The target was a bacterial DUF2282 domain-containing protein.

Target sequence: MRWALKLLTVAVALGLPLSANASQCIKAGGWGTGALESFASFMSEAAMKNSAKARLGDAVKIGPAKTKCEIKGLLYECNSSAKACK

Starting minibinder: DIISRLIDRLERSKSPLIRTIARLIRRLRNLIIELRNASESEKSRIIRQIVETMTKIEIRLFKLAAEPDPELEEEVLTAFDVHVELLRQAVEAQ

This is the structural model for those sequences.
Amino acid sequence: MRWALKLLTVAVALGLPLSANASQCIKAGGWGTGALESFASFMSEAAMKNSAKARLGDAVKIGPAKTKCEIKGLLYECNSSAKACK
Amino acid sequence: DIISRLIDRLERSKSPLIRTIARLIRRLRNLIIELRNASESEKSRIIRQIVETMTKIEIRLFKLAAEPDPELEEEVLTAFDVHVELLRQAVEAQ
Repeated sequence: MRWALKLLTVAVALGLPLSANASQCIKAGGWGTGALESFASFMSEAAMKNSAKARLGDAVKIGPAKTKCEIKGLLYECNSSAKACK
Repeated sequence: DIISRLIDRLERSKSPLIRTIARLIRRLRNLIIELRNASESEKSRIIRQIVETMTKIEIRLFKLAAEPDPELEEEVLTAFDVHVELLRQAVEAQ
């Protein structure tokens, strides 16, 4: 009977908070500015990664960065965010 | 002041690229001072020179970041920090 394997799988999915408590995750963020958009973007990603490492340690695993940039006066200002888990 | 001392230290770097960045940073700082004291008729020229100087600094900072040298790490981080502070000052002076 294959539902006995499904009960074991369901028990893992229902009874064990693996996705909720298996790791500690945060949303890391950082800001950067610059005369070049690429420089502001780079600085925002660096700031995000440094923030994640400061909170979760150097072994933290950082997901793909999402970066948004706009002009503020004479300079670009960028914000990067990513999911960071240890 | 603290910024001038950091610029002086970078000008004594063994790296020709860091010394060039230091001179560009000094020019940027002088342009920001000029902007604070400028008449309205002078401001657009000074702002253009500020953005040009910042661009030259940022291109060179990218070169340093692309080829990290552990012996230069502290000086490279200093150059980034000083540049970021001057970016902030330029916005405030505008």

All structures and outcomes below come from computation, not from laboratory measurement.

## Mutant 1: L61D/F62Y/L87V

L61D/F62Y/L87V was strongly disfavored by the calculation relative to the template, the best design so far and here the starting one. No reliable complex was predicted. In the binder's third helix, L61 had touched target F39, and F62 had touched target S38, F39 and F42. L87, in the fourth helix, had met target T33, G34 and L75. A charge and a hydroxyl beside these aromatic rings, together with a shorter side chain at 87, plausibly weakened the nonpolar packing.

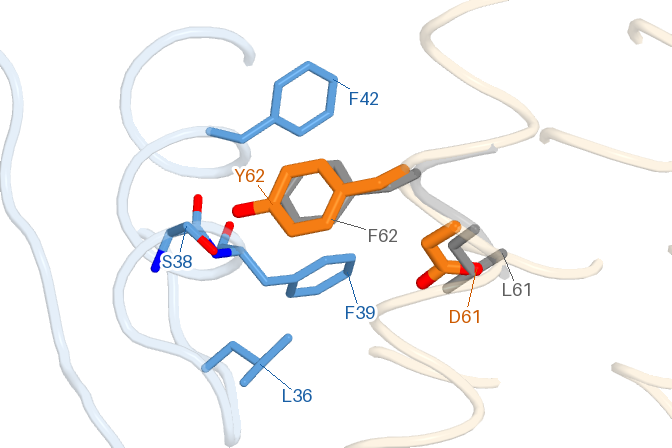
F62Y and L61D are overlaid on the template's pose near target L36, S38, F39 and F42, with old side chains gray, new ones orange and target residues blue. Only one of the repeated predictions is pictured each time, with dashes for its possible hydrogen bonds; the text counts only contacts that most of the models share.

## Mutant 2: T55S/E58D/F62M

With T55S/E58D/F62M, predicted affinity fell. S55 still touched target L36. Binder E58 had lain against target G34, A35 and F39 while hydrogen-bonding to the backbone of A35 and L36. The shorter D58 kept those bonds but packed against target L36 and F39 instead. M62 lost target F42, which binder A65 now touched, and binder L87 lost target G34. The fit may have loosened, but no single edit could be blamed.

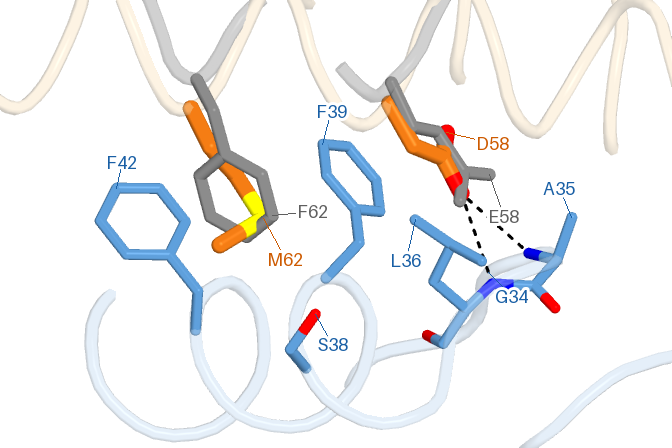
E58D and F62M are shown with target G34, A35, L36, S38, F39 and F42.

## Mutant 3: E58F

E58F was computed to be highly unfavorable, leaving no dependable model of the complex. Phenylalanine is bulky and cannot accept the hydrogen bonds that glutamate had made with the backbone of target A35 and L36. This site apparently needed a polar partner despite its nonpolar side chains.

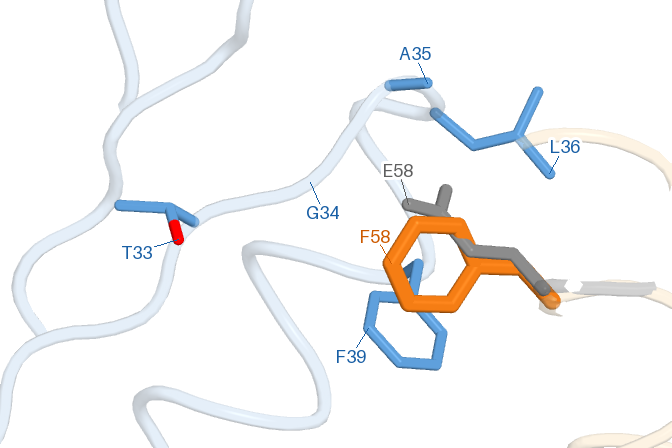
E58F is overlaid on the template's pose beside target T33, G34, A35, L36 and F39.

## Mutant 4: V84I

The calculation disfavored V84I. In the binder's fourth helix, valine had only grazed target M43, whereas isoleucine packed against it. The added contact did not explain the decline.

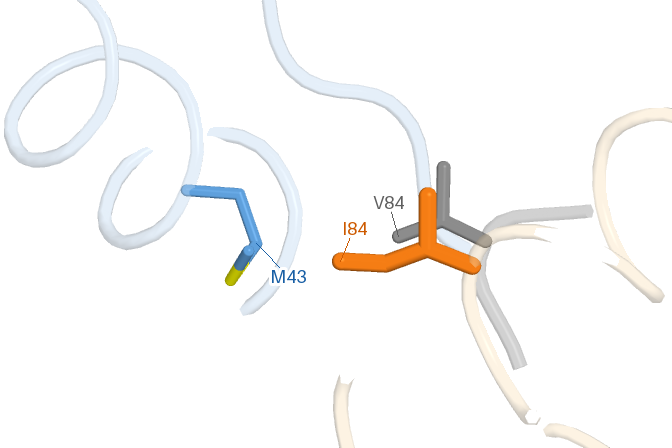
V84I is shown beside target M43.

## Mutant 5: E58M/H83F/V91K

Predicted affinity fell sharply for E58M/H83F/V91K, and its placement on the target was uncertain. Methionine lacks the carboxylate of binder E58. In the fourth helix, H83 had touched target F39 and V91 had touched target L75, so lysine brought a charge to a hydrophobic contact. Losing the backbone hydrogen bonds could have sufficed, leaving the effects of the other edits unknown.

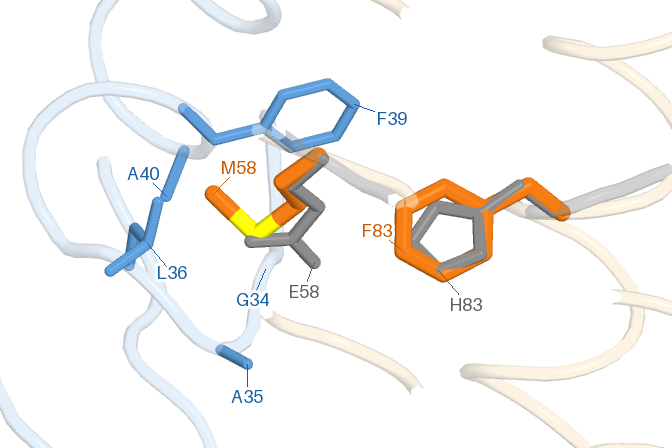
E58M and H83F are overlaid on the template's pose near target G34, A35, L36, F39 and A40.

## Mutant 6: V51L

V51L was favored by the calculation and became the template. Both valine and leucine, in the binder's third helix, packed against L74 in a target loop. With the partner unchanged, leucine's longer reach may have given a closer fit. Its greater tendency to form helices may also have helped.

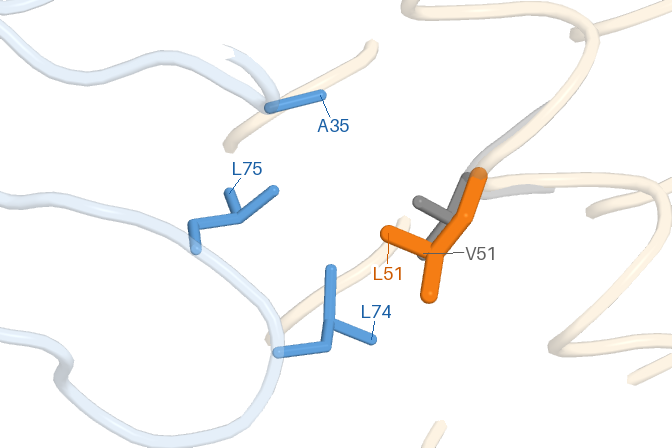
V51L is shown with target A35, L74 and L75.

## Mutant 7: E58D/L61F/L87M

E58D/L61F/L87M was computed to be far less favorable than the new template, with no trustworthy binding arrangement. Aspartate had preserved the backbone hydrogen bonds in mutant 2, so it was not necessarily the cause. A larger ring at binder position 61 may have crowded target F39, while methionine may have fitted target T33, G34 and L75 less well than leucine.

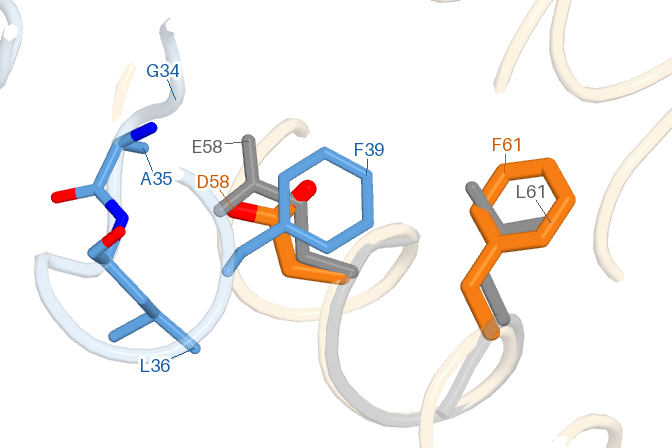
E58D and L61F are overlaid on the template's pose beside target G34, A35, L36 and F39.

## Mutant 8: V84M

V84M left predicted affinity essentially unchanged and was not kept. The long, flexible methionine reached both target F39 and M43, but binder L87 lost target G34, perhaps offsetting the gain. As with V84I, more contact at this position did not by itself improve the design.

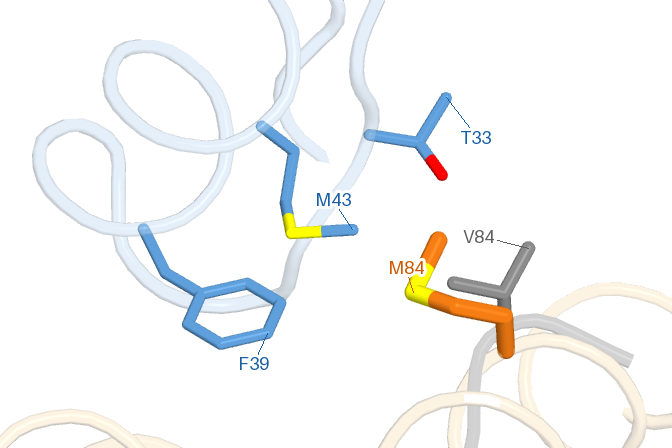
V84M is shown with target T33, F39 and M43.

## Mutant 9: F62W

For F62W, the computed effect was unfavorable. Phenylalanine had touched S38, F39 and F42 on the target helix, but tryptophan retained only S38. Its larger ring system probably could not settle against the two target rings.

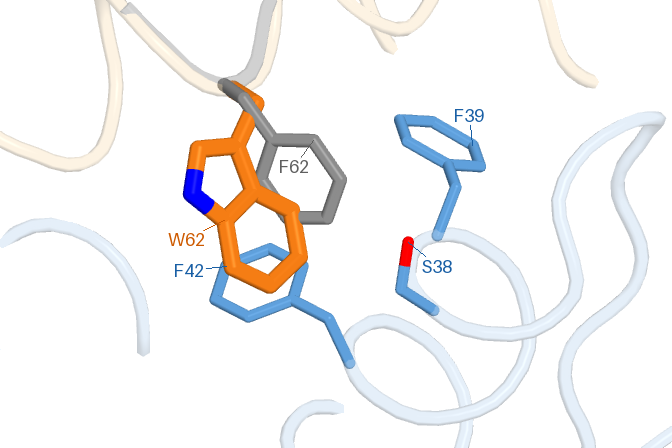
F62W is shown with target S38, F39 and F42, with the template laid onto the mutant's pose.

## Mutant 10: E58K/L87R/Q94N

The calculation heavily disfavored E58K/L87R/Q94N and found no convincing complex. Lysine replaced a hydrogen-bond acceptor with a positively charged donor, a poor match for backbone NH groups. Arginine put another charge where binder L87 had packed against target L75. Asparagine shortened the binder's last residue, which had touched target L74 in the starting design. The two charges were the likelier causes.

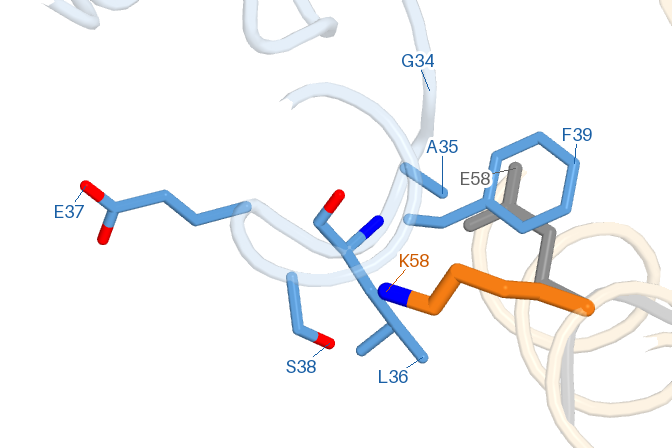
E58K is overlaid on the template's pose beside target G34, A35, L36, E37, S38 and F39.

## Mutant 11: E58G

E58G caused a steep fall in predicted affinity, and the binder could not be placed reliably. Glycine removed both the hydrogen bonds to target A35 and L36 and the packing around them, and may also have destabilized the binder helix. Since a bulky residue and a minimal one were both disfavored, crowding alone was unlikely to explain this position's sensitivity.

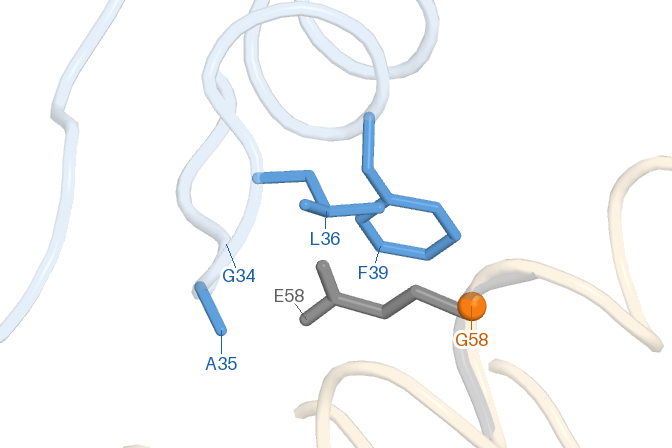
E58G is overlaid on the template's pose near target G34, A35, L36 and F39.

## Mutant 12: E58D/F62Y/L87W

E58D/F62Y/L87W was strongly disfavored in the calculation, with no well-defined complex. It shortened the acid that reached the target backbone, added a hydroxyl near target F39 and F42, and put a large ring where leucine had met target T33, G34 and L75. Any of these could have disturbed the fit.

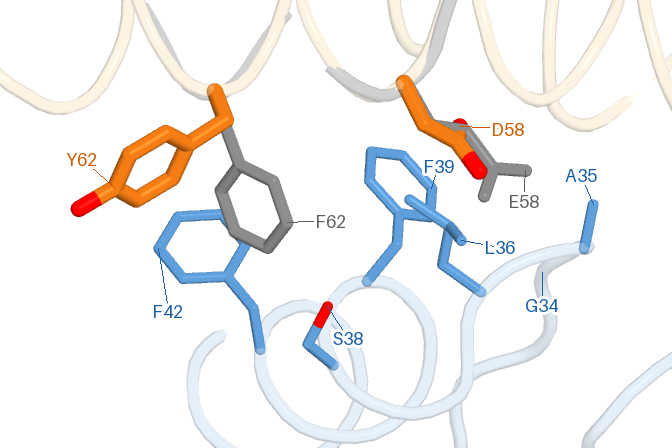
E58D and F62Y are overlaid on the template's pose with target G34, A35, L36, S38, F39 and F42.

## Mutant 13: F62N/A65Q/F80H

Predicted affinity dropped greatly with F62N/A65Q/F80H. N62 hydrogen-bonded to target S38 but gave up packing on F39 and F42. Q65, like the alanine before it, touched target F42. Binder F80, in the fourth helix, had covered target F39, F42 and M43, whereas H80 lost F42. Elsewhere, binder E58 gained target L36, but binder M54 and L87 lost target L75, and L87 also lost G34. The new hydrogen bond apparently could not repay the lost hydrophobic packing.

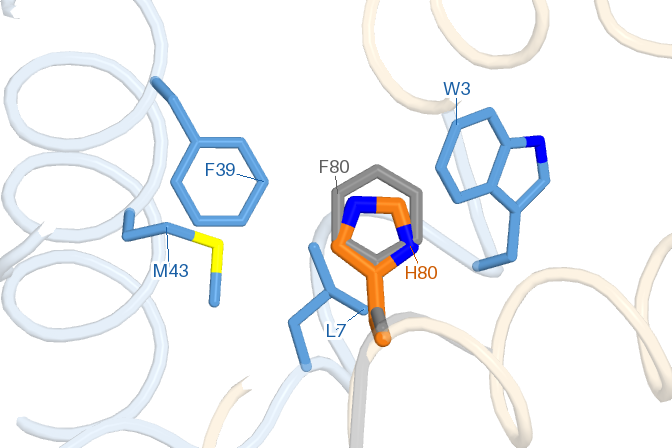
F80H is shown with target W3, L7, F39 and M43, with the template laid onto the mutant's pose.

## Mutant 14: F62Y/L87F/Q94Y

F62Y/L87F/Q94Y proved very unfavorable in the calculation, which gave no credible docking. All three side chains grew: one facing target F39 and F42, one facing target L75, and one at the binder's end near target L74. Crowding was plausible, although tyrosine at 62 had been tried only alongside edits at 87, so their effects could not be separated.

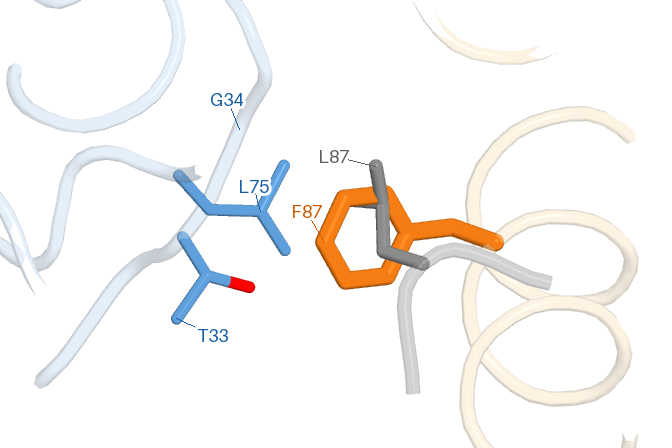
L87F is shown with target T33, G34 and L75.

## Mutant 15: L61M/L87F/V91T

L61M/L87F/V91T lowered predicted affinity markedly and left the complex unresolved. Methionine replaced the leucine against target F39, while the other edits put a rigid ring and a hydroxyl beside target L75. Binder E58 and F62 were untouched, suggesting that they could not hold the interface without suitable packing around them.

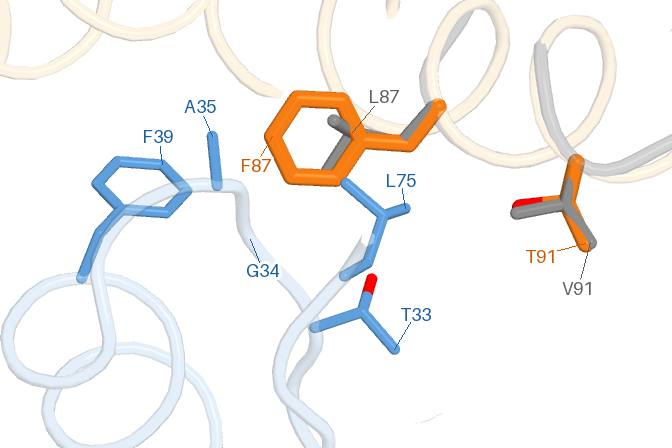
L87F and V91T are overlaid on the template's pose near target T33, G34, A35, F39 and L75.

## Mutant 16: F62M/L77F/V84M

F62M/L77F/V84M was computed to be favorable and replaced the template. M62 kept target S38 and F39 but lost F42, while M84 reached target F39 and M43. Position 77, in the fourth helix, made no persistent target contact before or after. Binder I59 gained target L36, whereas binder M54 and V91 lost target L75 and binder L87 lost target G34. The two methionines may have adapted well around target F39, but V84M alone had been neutral and F62M had appeared in a disfavored mutant, so no single edit earned the credit.

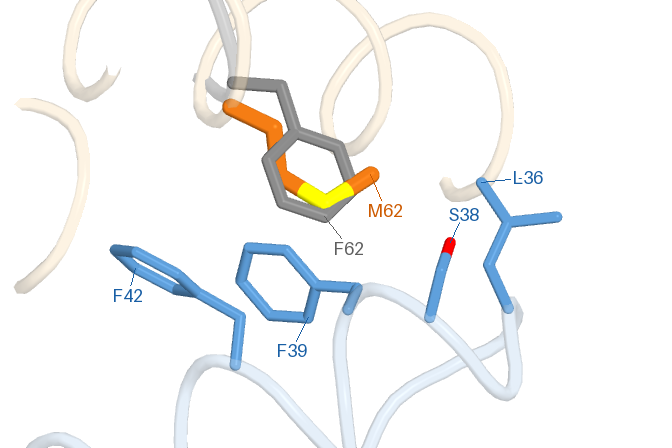
F62M is shown with target L36, S38, F39 and F42.

## What the predictions favored

The best design, V51L/F62M/L77F/V84M, had a confidently modelled interface and far higher predicted affinity than the start.

Final sequence: DIISRLIDRLERSKSPLIRTIARLIRRLRNLIIELRNASESEKSRIIRQILETMTKIEIRLMKLAAEPDPELEEEVFTAFDVHMELLRQAVEAQ

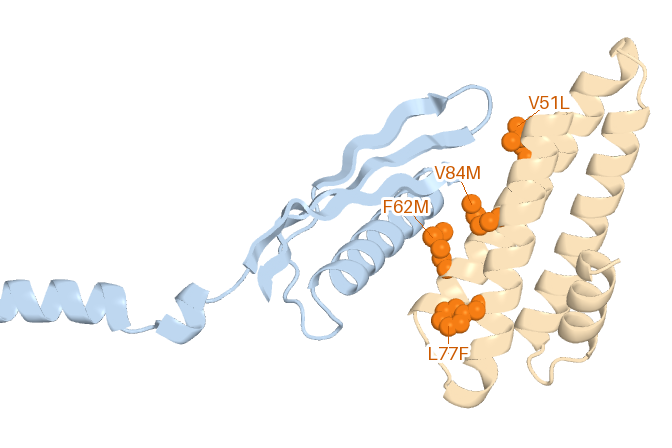
The final complex is shown with the target pale blue, the binder pale orange and side chains that differ from the start as orange spheres.

The predictions favored glutamate at binder position 58, hydrogen-bonded to the backbone of target A35 and L36 and surrounded by mostly nonpolar packing. Target F39 was central, meeting binder E58, L61, M62, F80, H83 and M84. Binder A65 and F80 covered target F42, while F80 and M84 covered target M43. Toward the edges, binder I47 and L51 met target L74, M54 met target A35, T55 and I59 met target L36, and L87 met target T33 and L75.

The calculations supported leucine at binder position 51, phenylalanine or methionine at 62, and valine or methionine at 84. They argued against removing the acid at 58, tryptophan at 62 and isoleucine at 84. Replacing binder L61, F80 or L87, or adding polar groups against the hydrophobic patch, was also disfavored, although that evidence came only from combined edits.